# Shaping a nanobody against a bacterial Tudor domain-containing protein

The target is a Tudor domain-containing protein from bacteria, possibly a single domain of it. The nanobody's site spans several strands and neighbouring loops, where aromatic and aliphatic side chains lie among acidic ones.

Target sequence: MKSLSLAAKAMIMAAACIVPASAMAQEVGDWVLSPWRGSSVFYPGVVESRSGSVITVRFDDGDVETRQADTVVPFDWQAGSRISCAWSDGKWYKATIRSIAADGYTMQIRYDDDGTVENTNTGRCRTR

Starting nanobody sequence: ELQLVESGGGLVQAGGSLTVSCAASGFDFRLYAMGWSRQAPGKERELVAMIRGMGQKHYADTVEGRFTISRDNAKNTLYLQMNSLKPEDTAMYYCVAIDIFKIFSPNEDDYYWGQGTQVTVSG

Predicted starting complex, target first:
């Protein structure tokens, strides 16, 4: 159900070595990509709470998991992003995001193999 | 109580710019996604922009590239900068807020709405 994505980017502000805002995506309310249990793929979710280095992630499909904050990365999906999504048969297929609606959750995707276009949501998708 | 008060609407010429603001109170800004919805006469409401947490932003296709949403957490204020305005942008603009954990399964009652500010684009 969940997938992997990857890289926190460092961004340097003038005058100081300031870690970019994307590396700080573990604050309450932040949208993140997170493993689920031991998964190698990453799933979209929101940081629900934080205590020290430990966060609770509420995933867009409703699952909840407590984990170390440094195991998640900022949510970065946009039109053109290459992901996997669950089709109505319950299986995962490679897809490309065509658009994300203003709510940041509903989206139109196109499946890579057959070109089928579907309206879906981030909770039905994961990184490849 | 949660309150959302919009301001900054007005009459502007096509091609012009306008900023609308929303003063918010009565809730923890970090726990709510904030956004702007608009309704033109005779049309359904349209969510045009939303901002979450520390600044993740999304826009409707109809305004992308022209509108910029932002928030100032110190002032509890949400902004919508509207550039390259078109007559089609004429609408009542509403500040909206939703608990970030309800955005994935929203019911009609989950959104809080302000009273709206009118934006009219002539030309």
């Amino acid at each position: 159900m969940k997938s992997l994505s990857l890289a926190a980017k460092a961004m340097i502000m003038a005058a100081a070595c300031i870690v970019p805002a994307s590396a700080m995506a573990q604050e309450v309310g932040d949208w993140v990509l997170s493993p689920w249990r031991g998964s190698s793929v990453f799933y979209p979710g929101v940081v629900e709470s934080r205590s020290g280095s430990v966060i609770t992630v509420r995933f867009d499909d409703g699952d909840v998991e407590t984990r170390q904050a440094d195991t998640v990365v900022p949510f970065d999906w946009q039109a053109g992003s290459r992901i996997s999504c669950a089709w109505s048969d319950g299986k995962w297929y490679k897809a490309t995001i065509r658009s994300i609606a203003a709510d940041g959750y509903t989206m139109q995707i196109r499946y890579d193999d057959d070109g089928t276009v579907e309206n879906t949501n981030t909770g039905r998708c994961r990184t490849r | 109580e949660l309150q959302l008060v919009e301001s900054g609407g007005g009459l502007v010429q096509a091609g012009g710019s306008l900023t609308v603001s929303c003063a918010a109170s009565g809730f923890d800004f970090r726990l709510y996604a904030m956004g702007w919805s608009r309704q033109a006469p005779g049309k359904e409401r349209e969510l045009v922009a939303m901002i979450r947490g520390m600044g993740q932003k999304h826009y409707a296709d109809t305004v992308e590239g022209r509108f910029t949403i932002s928030r100032d957490n110190a002032k509890n204020t949400l902004y919508l900068q509207m550039n390259s305005l078109k007559p089609e942008d004429t609408a009542m603009y509403y500040c909206v807020a939703i608990d970030i954990f309800k955005i994935f399964s929203p019911n009609e009652d989950d959104y809080y709405w302000g009273q709206g500010t009118q934006v009219t684009v002539s030309g």

All structures and outcomes here come from computation, not from laboratory measurement. Residues are numbered sequentially along each chain, without an antibody numbering scheme. Each round makes one swap in the best design so far and is judged against that design.

## CDR3 and CDR2 at the target's strands

Problem 1. How does the starting design respond to I100R in CDR3?

Solution. Predicted affinity is far lower. Binder I100 rests against target G29 and V46, whereas the arginine variant has no reliable placement. This small nonpolar patch probably offers little compensation for burying a charge.

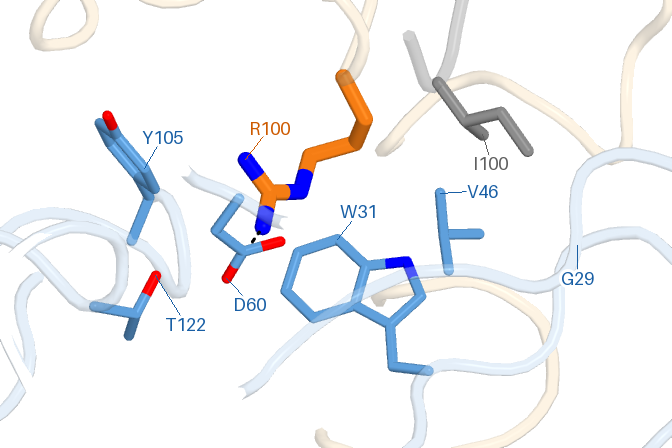
Binder swap I100R, with the old side chain in gray, the new one in orange, and target residues including G29 and V46 in blue. The close-ups each come from a single predicted structure, whose polar contacts are dashed; the text goes by what most predictions agree on, which may be fewer bonds.

Problem 2. What does R52W, which puts a large ring system into CDR2, do?

Solution. It gives much lower predicted affinity. Binder R52 lies against target W31, and with tryptophan the modelled complex becomes uncertain. A rigid indole may not fit where a flexible chain does.

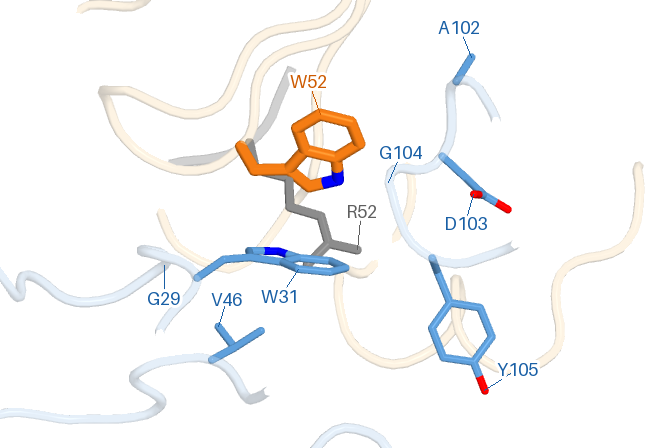
Binder swap R52W near target W31, D103 and G104.

Problem 3. How does the short, branched side chain of R52V fare?

Solution. Predicted affinity is about the same, so R52 stays. Valine still meets target W31. Binder Q56 loses its hydrogen bond to the W31 backbone, while binder Q56, F104 and P106 gain contacts with target F75, W31 and Y105, respectively. These changes may cancel out.

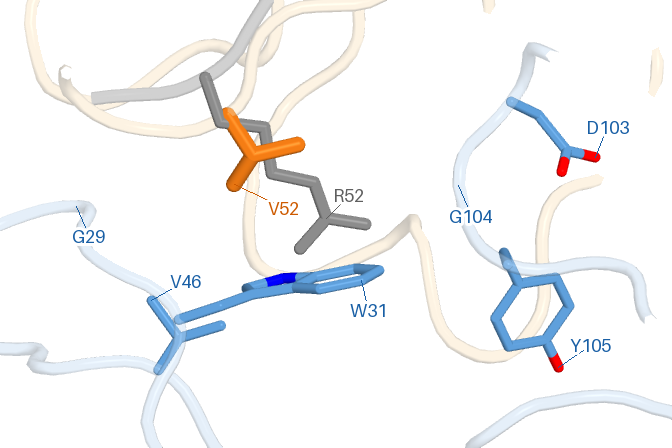
Binder swap R52V beside target W31 and V46.

Problem 4. Leucine is one carbon larger than valine. What follows from R52L?

Solution. Computed affinity is far lower. No dependable arrangement replaces the one in which arginine meets target W31. Since valine is tolerated, shape may matter more than hydrophobicity, though the contacts do not explain the difference.

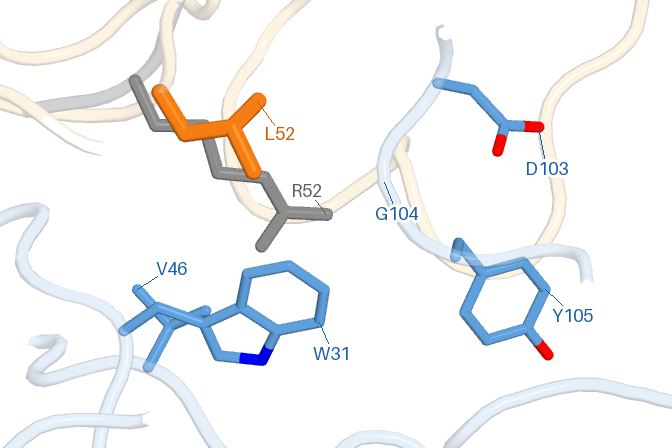
Binder swap R52L, laid onto the earlier design's pose, near target W31 and G104.

## The CDR1 edge

Problem 5. What is the effect of shortening a CDR1 side chain with L31V?

Solution. Predicted affinity hardly moves, and the swap is set aside. Leucine and valine both merely graze target V28, so there seems to be little to lose.

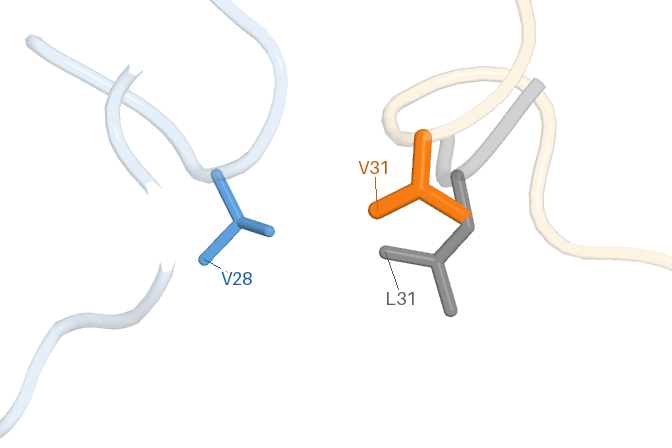
Binder swap L31V beside target V28.

Problem 6. What if L31Y enlarges that side chain?

Solution. Expected affinity stays about level, and L31 remains. Tyrosine makes fuller contact with target V28, and binder F101 now reaches target V47. Added contact does not always improve a prediction.

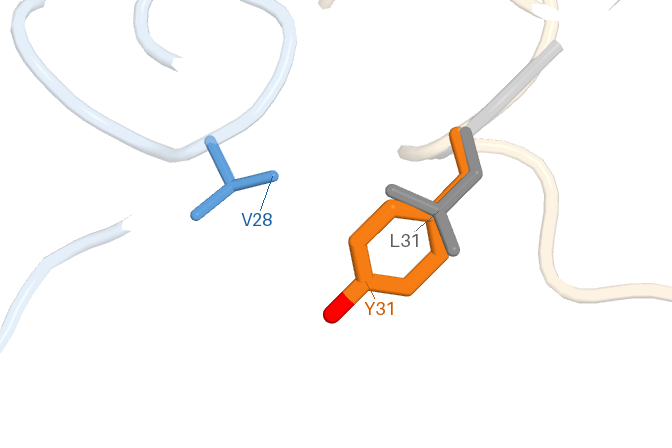
Binder swap L31Y beside target V28.

## CDR2, target W31 and the adjoining loop

Problem 7. R52A leaves only a methyl group at this CDR2 position. What results?

Solution. Predicted affinity is lower, though the drop is smaller than with leucine or tryptophan. The variant's placement is unclear. Alanine may be too short to cover target W31 as arginine and valine do.

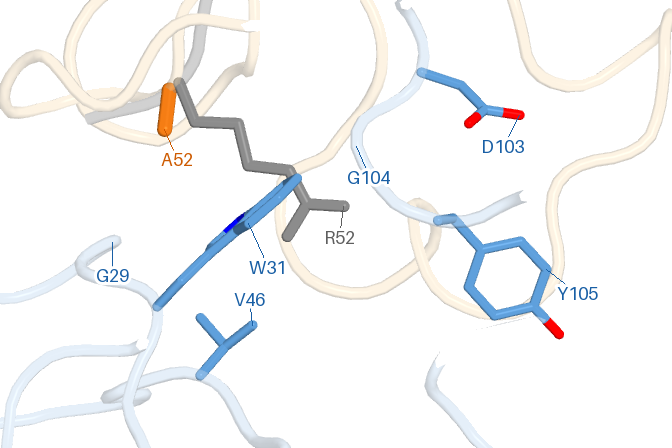
Binder swap R52A near target W31, G104 and Y105.

Problem 8. H58F exchanges one ring for another in CDR2. How does it compare?

Solution. Predicted affinity is higher, making this the best design so far. Phenylalanine meets the same target residues as histidine: W31, I100, A102 and G104. Its less polar ring plausibly suits this largely nonpolar surface and costs less to remove from water. The gain comes although binder F101 loses contact with target R58.

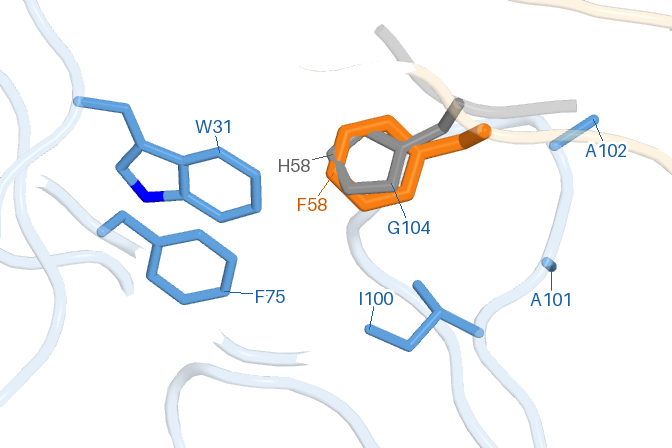
Binder swap H58F among target W31, I100, A102 and G104.

Problem 9. With F58 now in the binder, what does R52W do?

Solution. Modelled affinity is again far lower. Arginine's contact with target W31 gives way to a poorly defined complex, suggesting that the difficulty with tryptophan persists with either ring at binder position 58.

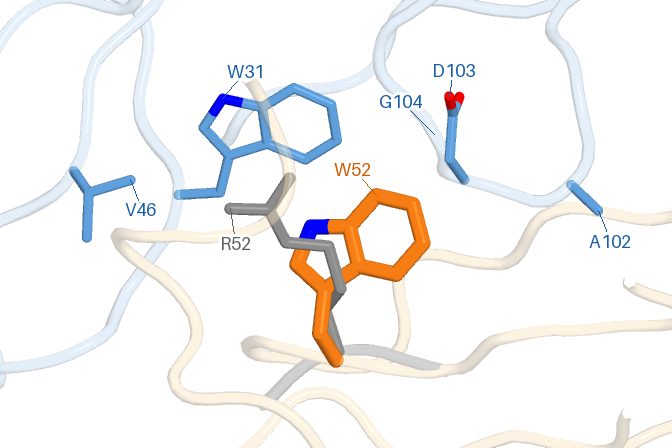
Binder swap R52W, superimposed on the earlier design's pose, near target W31 and A102.

Problem 10. What happens when M50E brings an acid into CDR2?

Solution. The swap leaves predicted affinity much lower. Binder M50 only brushes target A102 and D103, yet the glutamate variant cannot be placed with confidence. Repulsion from target D103 is a plausible cause, so even a light contact may restrict the choice of charge.

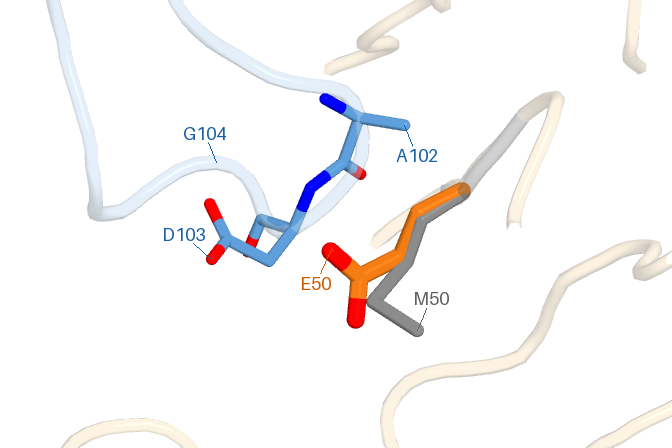
Binder swap M50E, laid onto the earlier design's pose, near target A102, D103 and G104.

Problem 11. How does the binder respond to a positive charge from F58R?

Solution. Its computed affinity is far lower. Binder F58 sits against target W31, I100, A102 and G104, while arginine yields no trustworthy arrangement. The order of phenylalanine, then histidine, then arginine suggests a preference for a nonpolar ring.

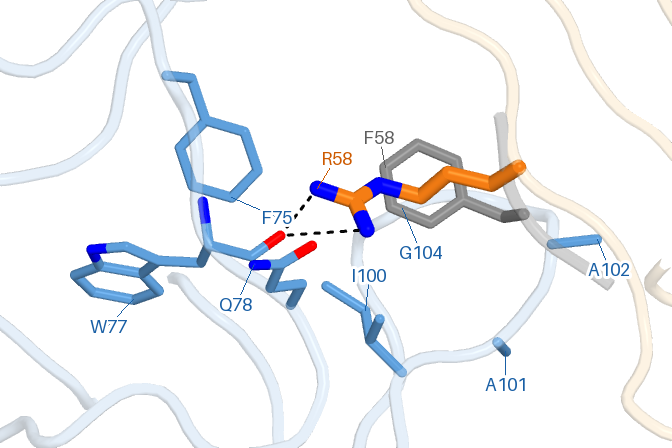
Binder swap F58R near target F75, I100 and A102.

Problem 12. R52K exchanges one basic residue for another. What is the outcome?

Solution. Predicted affinity is essentially unchanged, and arginine is retained. Lysine touches target W31 and G104 and donates a hydrogen bond to the G104 backbone. Binder I103 and F104 gain contact with target W31 as binder F58 loses it, and binder R30 reaches target E27. Another flexible, positive chain can apparently stand in here.

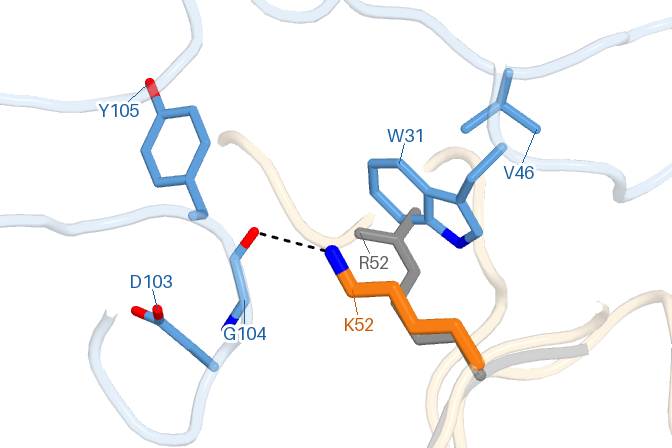
Binder swap R52K beside target W31 and G104.

## CDR3 and CDR2 at the target's loops

Problem 13. F104G removes an entire CDR3 side chain. How does the design fare?

Solution. It has higher predicted affinity, and F104G is carried forward with H58F. The phenylalanine lies against target V46, D60 and Y105, whereas glycine only skims D103 and Y105. Meanwhile, binder F101 regains target R58. The ring may have crowded the acidic target D60, or glycine may let the loop settle differently; the contacts alone do not decide.

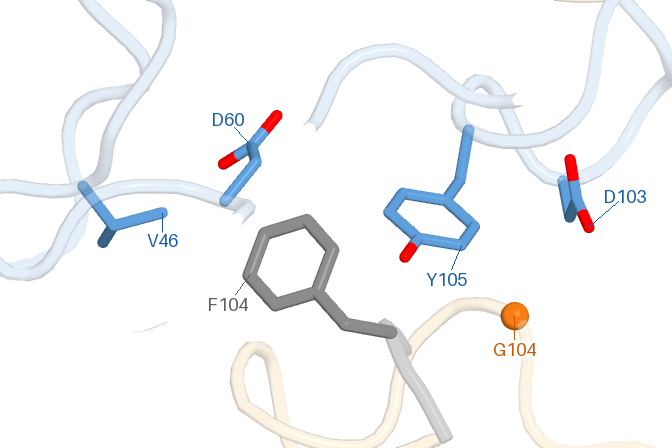
Binder swap F104G near target V46, D60, D103 and Y105.

Problem 14. What comes of Q56N, which shortens a CDR2 amide side chain by one carbon?

Solution. Expected affinity is higher, and the swap joins the best design so far. By this stage binder Q56 makes only glancing contact with target W31 and F75. Asparagine settles against W31 and forms a hydrogen bond to the F75 backbone.

Binder R52 also gains a salt bridge with target D60 and a hydrogen bond to the target G104 backbone. Binder R30 picks up target V28, while binder M54 and I100 lose target D30 and G29, respectively. The shorter amide seems to let CDR2 seat with better polar pairing.

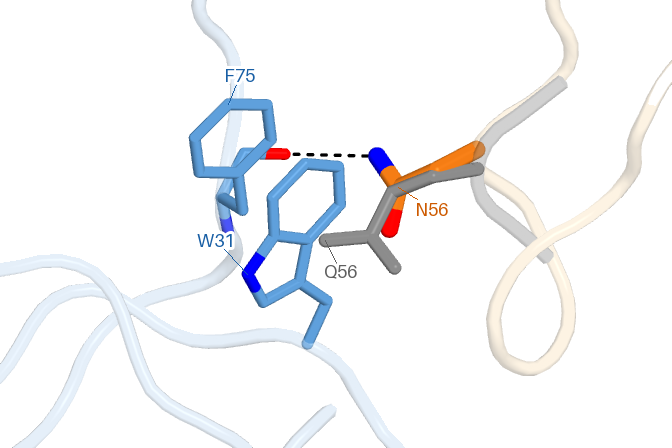
Binder swap Q56N, with the old binder laid onto the new pose, beside target W31 and F75.

Problem 15. In this setting, what is the effect of R52Y?

Solution. Predicted affinity is much lower, and the binding geometry is uncertain. Binder R52 now touches target W31 and G104, bonds to the G104 backbone and pairs with D60. Tyrosine can donate a hydrogen bond, but it lacks the charge for that salt bridge, and its ring may fit poorly.

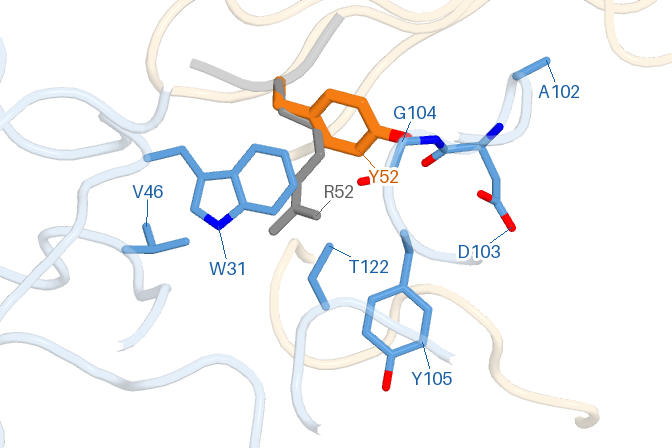
Binder swap R52Y, overlaid on the earlier design's pose, near target W31, G104 and Y105.

Problem 16. How does R52F, the same ring without the hydroxyl, compare with the best design so far?

Solution. Here too, computed affinity is far lower, with no convincing placement. A phenyl ring can reproduce neither arginine's salt bridge to target D60 nor its hydrogen bond to target G104. Shape probably contributes as well, since uncharged valine is tolerated in the starting design.

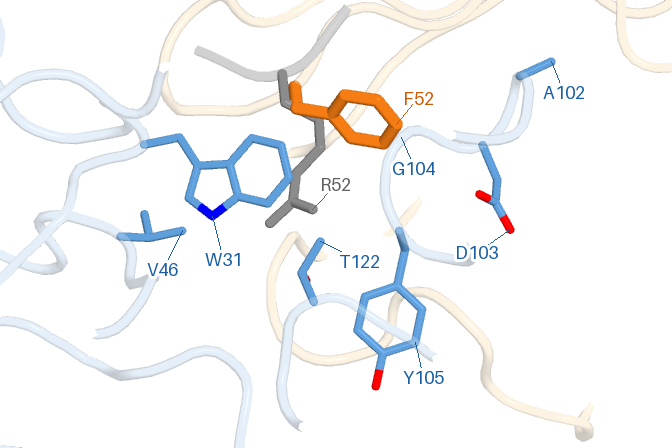
Binder swap R52F, laid onto the earlier design's pose, near target W31, G104 and Y105.

## The whole interface

The best design overall carries Q56N, H58F and F104G, and its modelled interface is confident. Its predicted affinity is far higher than that of the start.

Final nanobody sequence: ELQLVESGGGLVQAGGSLTVSCAASGFDFRLYAMGWSRQAPGKERELVAMIRGMGNKFYADTVEGRFTISRDNAKNTLYLQMNSLKPEDTAMYYCVAIDIFKIGSPNEDDYYWGQGTQVTVSG

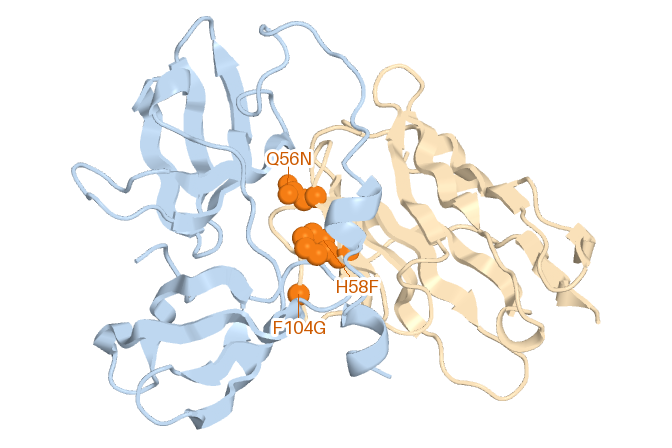
The final complex, with the target in pale blue, the binder in pale orange, and side chains that differ from the start as orange spheres.

The predictions favor a CDR2 fitted around target W31. At binder position 58, they prefer a nonpolar ring against target W31, I100, A102 and G104. At 56, they prefer a short amide that reaches the target F75 backbone. At 52, arginine combines contact with target W31 and polar bonds to D60 and G104. Lysine and valine match it in earlier designs but are untested in the final one.

In CDR3, the favored design keeps hydrophobic I100 and F101 against target V46, with F101 also meeting target E48 and R58, and has glycine rather than phenylalanine at 104. Binder L47 and M50 lie along the target loop bearing D103, and binder I103 meets target Y105. Binder position 31 accepts leucine, valine or tyrosine about equally.

The predictions argue against aromatic residues, leucine or alanine at binder position 52, arginine at binder positions 58 and 100, and glutamate at binder position 50 beside the target's acidic D103.